The target was the DUF5626 domain-containing protein from Aerococcus urinaeequi: MLNKIKFTLFAVGLLLTFCTPKNVQAETTSFSLSDLDSKGQITQEFIEDDTYHTISIQKDINPKNMQLHSFSGKLNNTYTVQHNKIGYYTAKYKIDITNSKITRAHSAQVVPKIGSISTKRLSRVSSSQANLFFSQKVALSQINRNIRSSIESGNILINVN

The starting design was a 75-residue minibinder: QSLEEILENVSPEGVVDVLIDYWIEKTEGLDSDDPRIDEVYQEVISGLESYLEKNPSLSDEERRELKDIVRDRLQ

The site combined a target loop running from Leu68 to Lys74 with strands bearing Thr98, Lys101, Thr103 and Arg121 to Ser126. The binder met it with its second and fourth helices and the loop following the second. All structures and outcomes here were computed, not measured. Each variant carried one mutation and was compared with the template, the best design up to that point.

The first variant changed glutamate 65 to arginine. In the fourth helix, Glu65 had lain along target residues Leu68 to Phe71, hydrogen bonding to that loop's backbone. With this mutation, predicted affinity held steady. Arginine kept only the contact with Phe71, suggesting that those hydrogen bonds were dispensable. The template stayed as it was.

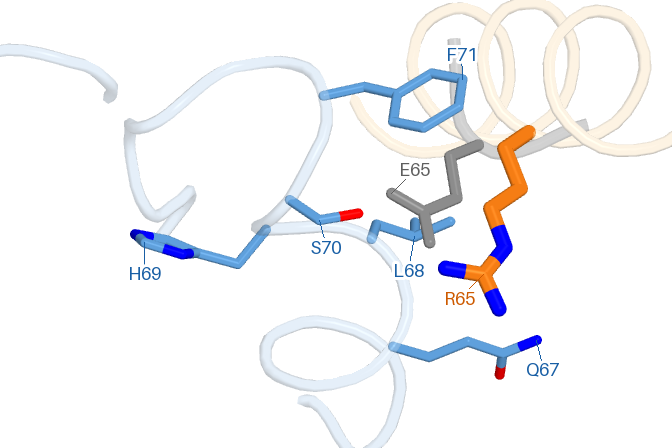
Glutamate 65 to arginine beside target His69, Ser70 and Phe71, with the old side chain gray, the new one orange and target residues blue. These views use one predicted model apiece and draw its polar contacts as dashes; the description keeps to bonds found in a majority of the models.

One turn along, Ile69 rested against the target's Leu68, Phe71 and Lys74. With isoleucine 69 to glutamine in place, the binder outperformed the template in the prediction. Gln69 only grazed Phe71 and Gly73, while the binder's Glu13 reached Phe71 and its Asp72 gained a backbone hydrogen bond to target Asn76. Other contacts were lost, so the cause was unclear, though a flexible polar side chain may have let the helix settle better. This variant became the template.

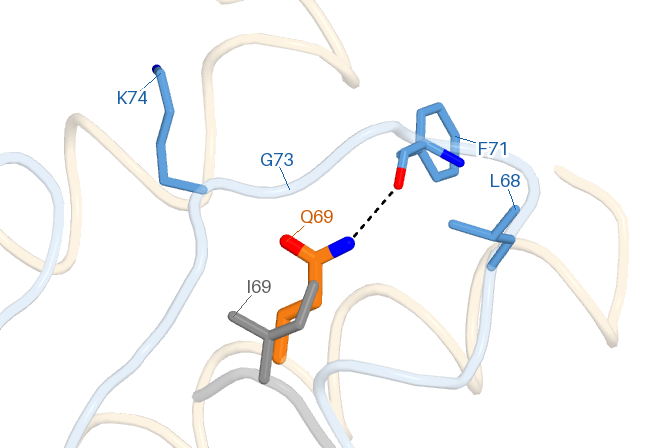
Isoleucine 69 to glutamine near target Leu68, Phe71, Gly73 and Lys74.

Leu74, near the end of the same helix, just brushed the target's Arg104. The leucine 74 to glutamate variant was modelled as a far worse binder than the template. Glu74 made no lasting contact, and the binder shifted, presenting different residues to target Phe71. Leucine may have supported the binder's own fold, which a charged residue would do poorly.

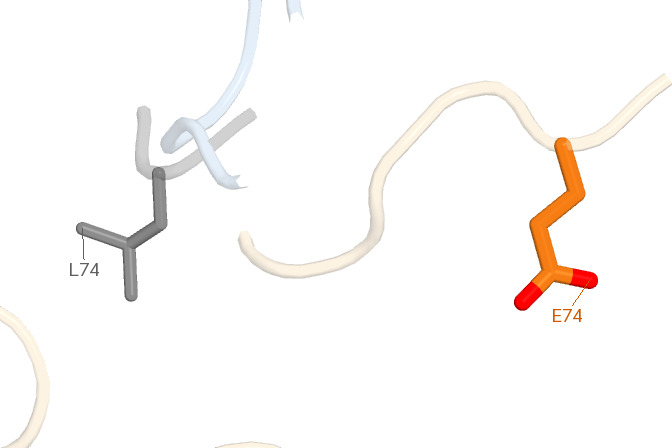
Leucine 74 to glutamate, with the old binder superimposed on the new pose and no target residue close enough to draw.

In the binder's loop, Gly29 formed a backbone-to-backbone hydrogen bond with target Arg124. Glycine 29 to methionine made predicted binding much weaker. The variant could not be placed reliably on the target, so any explanation was tentative, but glycine allows close approaches and backbone angles that other residues resist.

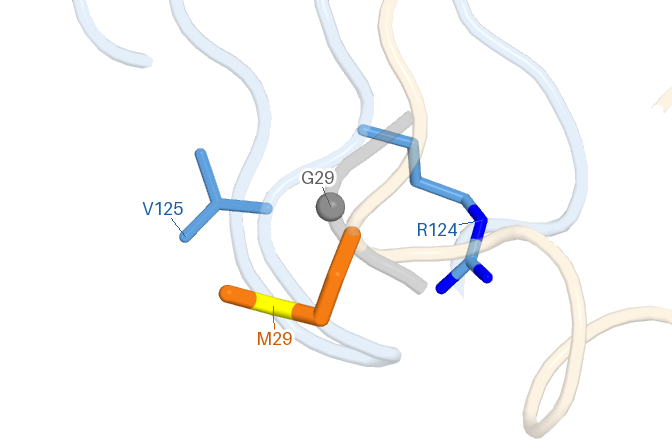
Glycine 29 to methionine by target Arg124 and Val125, with the variant overlaid on the template's pose.

The fourth helix's Arg73 touched target Asn76 and Thr98 and made hydrogen bonds with Lys74 and Thr103. On changing arginine 73 to leucine, computed binding improved. Leucine gave up those bonds but nestled against Lys74, Asn76 and Thr98, and the binder's Asp17 regained a hydrogen bond to target Asn99 that the starting design had made. A compact nonpolar side chain probably suited this spot better than a positive charge beside a lysine. The mutation joined Gln69 in the template.

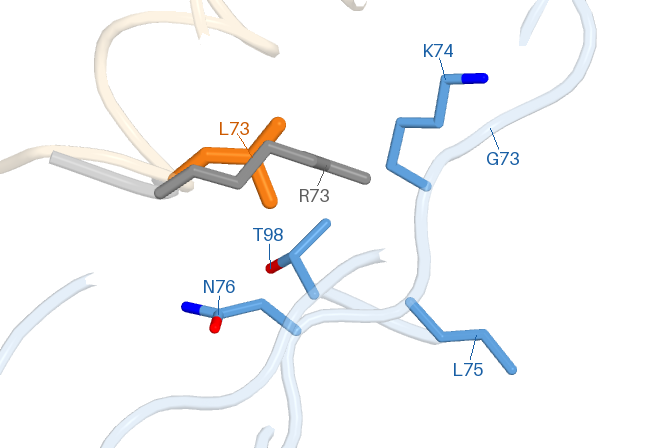
Arginine 73 to leucine among target Lys74, Asn76 and Thr98.

Loop residue Ser32 lay against target Leu122, bonding to its backbone through both side chain and main chain. The predicted affinity of the serine 32 to aspartate variant came out even with the template's. Aspartate lost the side-chain bond but kept the packing and the main-chain bond, which apparently sufficed. The template was retained.

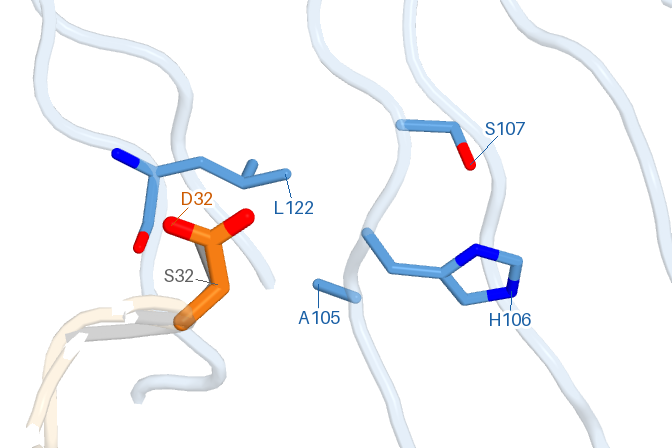
Serine 32 to aspartate near target Ala105 and Leu122.

Leu66, in the fourth helix, leaned on the target's Phe71. When leucine 66 was changed to valine, modelled affinity stayed level. Valine still reached the ring, and the binder's Leu58 joined it, so a smaller hydrophobic residue seemed adequate. The template kept leucine.

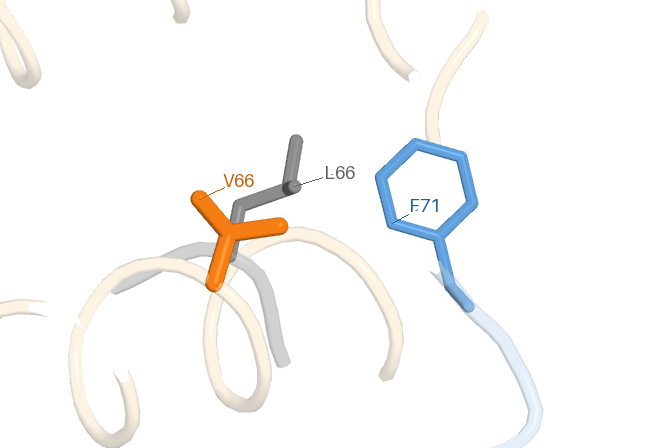
Leucine 66 to valine against target Phe71.

Back in the loop, Asp31 made a salt bridge with target Arg121. Carrying aspartate 31 to leucine, the binder was predicted to match the template. Leucine still lay against the arginine, so packing may have compensated for the lost charge pair. The mutation was not adopted.

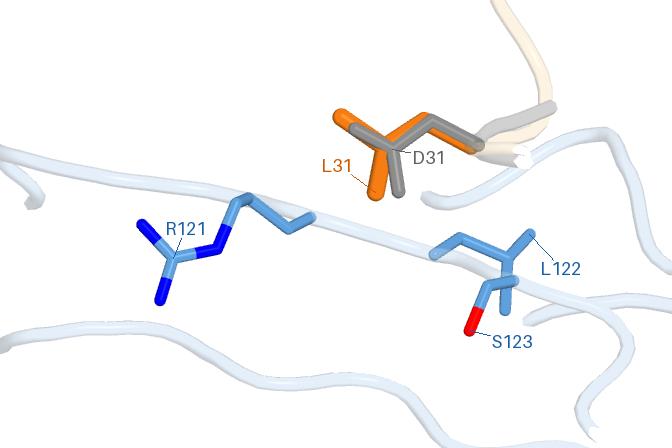
Aspartate 31 to leucine beside target Arg121.

Asp17, in the second helix, formed a salt bridge with target Lys74 and a hydrogen bond with Asn99. The aspartate 17 to leucine variant was computed to be a much poorer binder than the template. Leucine touched Lys74 but could form neither bond, probably leaving the lysine's charge without a partner. The binder's Arg71 also came near the like-charged target Lys64.

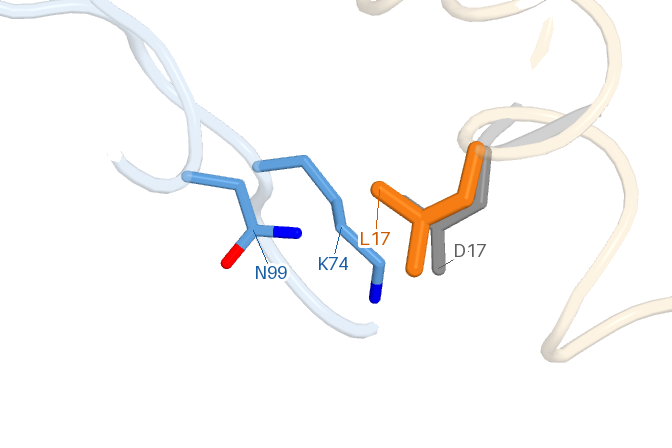
Aspartate 17 to leucine facing target Lys74 and Asn99.

A turn earlier, Glu13 lay against target Phe71. Glutamate 13 to valine made no real difference to predicted binding. Valine scarcely reached the ring, implying that this contact contributed little, and the template was unchanged.

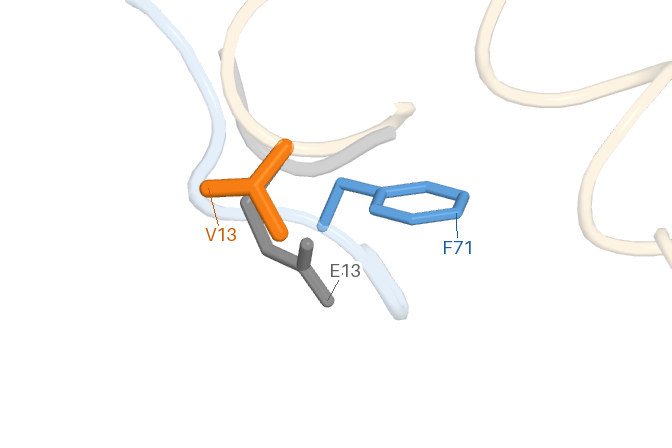
Glutamate 13 to valine near target Phe71.

The template's Leu73 sat among target Lys74, Asn76 and Thr98. With leucine 73 to phenylalanine, modelled binding suffered badly. Phenylalanine touched the same residues, so the contacts did not explain the drop. Its rigid ring may have fitted the space poorly.

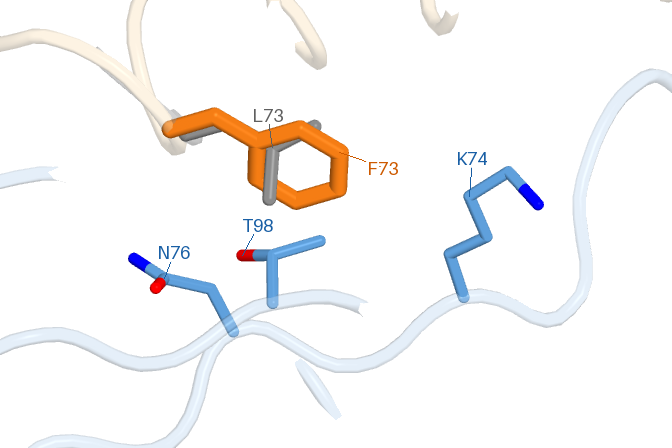
Leucine 73 to phenylalanine among target Lys74, Asn76 and Thr98.

Glu61, early in the fourth helix, had only a glancing contact with target Ser70. Set against the template, the glutamate 61 to phenylalanine variant came out even in predicted affinity. The ring found no stable partner, as might be expected at the rim of an interface, and it was not kept.

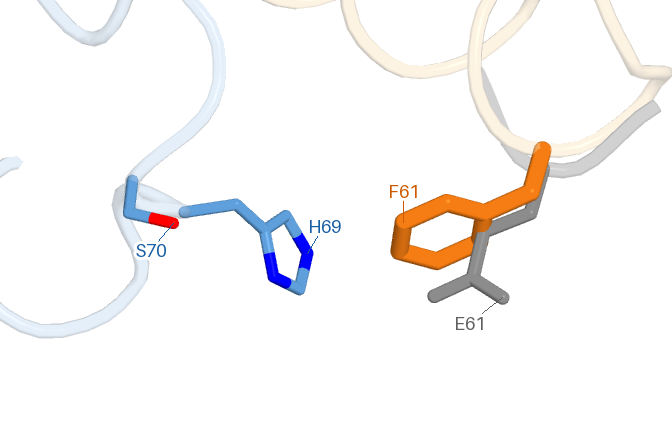
Glutamate 61 to phenylalanine near target His69 and Ser70.

Another variant changed aspartate 17 to glycine, removing the side chain that bonded to target Lys74 and Asn99. Computed affinity fell. Glycine had no persistent contact with the target, and it also tends to destabilize helices. Since leucine and glycine both lost ground here, the missing carboxylate was the likeliest shared cause.

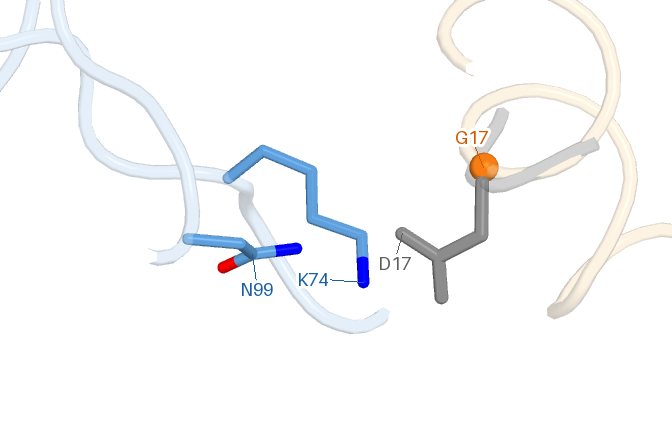
Aspartate 17 to glycine opposite target Lys74 and Asn99.

The template's Gln69 now skimmed target Ser72, Gly73 and Lys74. With glutamine 69 to tyrosine in place, the binder was predicted to underperform the template. Tyrosine packed against Leu68 and Lys74 and bonded to the lysine's backbone, but the binder's Leu73 lost touch with Lys74, and its Asp17 with Asn99. The ring seemed to gain contacts at its neighbors' expense.

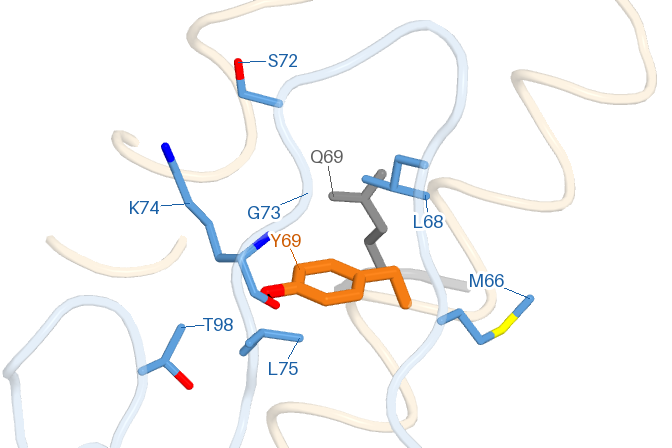
Glutamine 69 to tyrosine near target Leu68, Gly73 and Lys74.

Glycine 29 to alanine added just a methyl group where the binder's backbone paired with target Arg124. In the model, this variant was a far worse binder than the template. The backbone bond survived, but the binder's Ile24 lost contact with target Thr103, and its Asp31 no longer packed against Arg121. Together with the methionine result, this suggested that even a small side chain disturbed the loop.

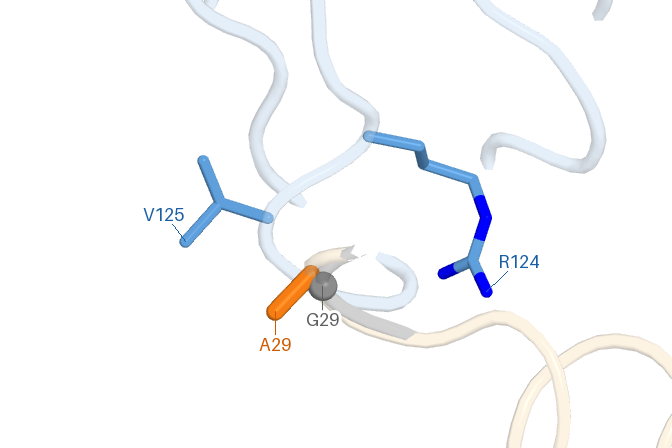
Glycine 29 to alanine by target Arg124 and Val125.

Glutamine 69 to phenylalanine again replaced the light contact with target Ser72 to Lys74. It made predicted binding weaker. The ring lay against His69 and Lys74, while, as with tyrosine, the binder's Leu73 parted from Lys74 and its Glu13 from Phe71. Isoleucine and both aromatics had ranked below glutamine, perhaps because bulky, stiffer side chains hindered the helix's seating.

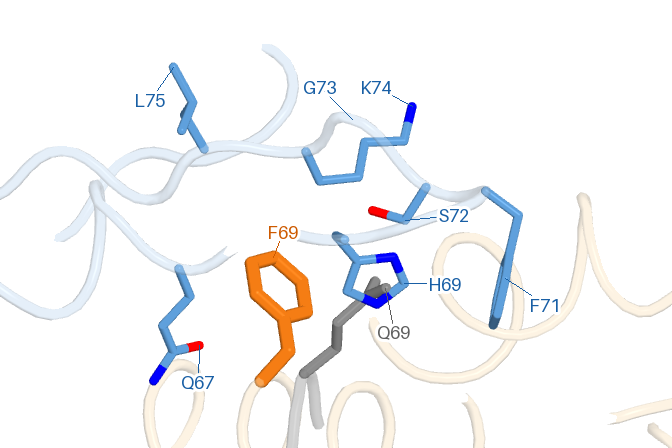
Glutamine 69 to phenylalanine near target His69 and Lys74.

Ile24, in the second helix, fitted among target Lys101, Thr103, Arg124 and Ser127, with its backbone bonded to Arg124. On changing isoleucine 24 to lysine, computed binding suffered severely. No dependable binding arrangement emerged. A positive charge between lysine and arginine would plausibly be repelled, besides sacrificing the isoleucine's packing.

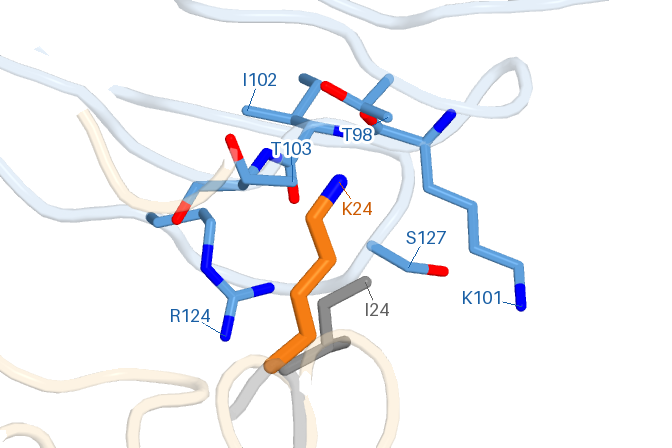
Isoleucine 24 to lysine among target Lys101, Thr103 and Arg124, with the variant overlaid on the template's pose.

Leucine 73 to glutamine put a polar group into the patch formed by target Lys74, Asn76 and Thr98. This variant's predicted affinity came out behind the template's. Glutamine touched Asn76 and hydrogen bonded to Thr98, but it lost Lys74, and the binder's Asp17 lost Asn99. With arginine and phenylalanine also below leucine, the position appeared to need both nonpolar character and moderate size.

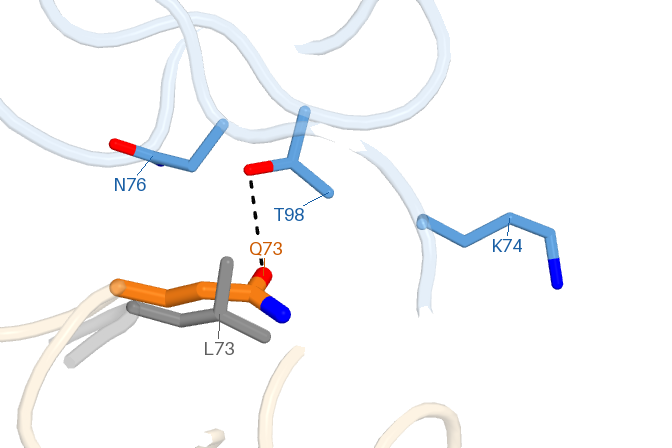
Leucine 73 to glutamine among target Lys74, Asn76 and Thr98.

The best design combined isoleucine 69 to glutamine with arginine 73 to leucine. It had a confidently modelled interface and was predicted to bind far better than the start: QSLEEILENVSPEGVVDVLIDYWIEKTEGLDSDDPRIDEVYQEVISGLESYLEKNPSLSDEERRELKDQVRDLLQ

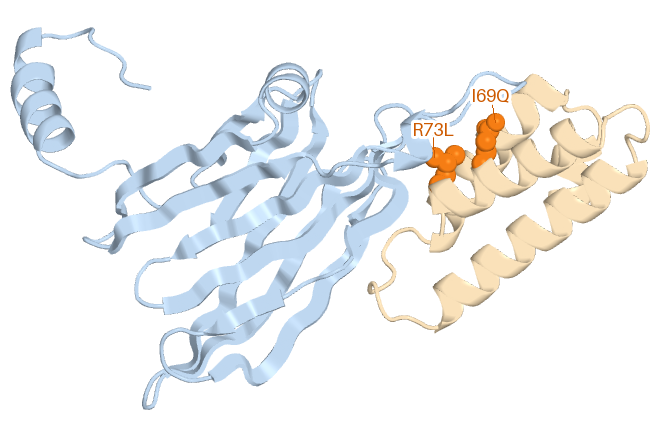
The final complex, with the target pale blue, the binder pale orange and the side chains that differ from the start as orange spheres.

Against this target, the predictions favored an acidic residue at binder position 17, facing Lys74 and Asn99, and isoleucine at 24, packed between Lys101 and Arg124. They favored glycine at 29 for backbone pairing with Arg124, flexible, polar glutamine at 69, and a medium aliphatic side chain at 73, against Lys74, Asn76 and Thr98. Leucine at 74 was worth keeping despite its minimal contact. Binder positions 13, 31, 32, 61, 65 and 66 each tolerated the one substitution tried. The predictions argued against losing the acid at 17, adding a side chain at 29, placing lysine at 24 or glutamate at 74, and using aromatic rings at 69 or 73 or polar residues at 73.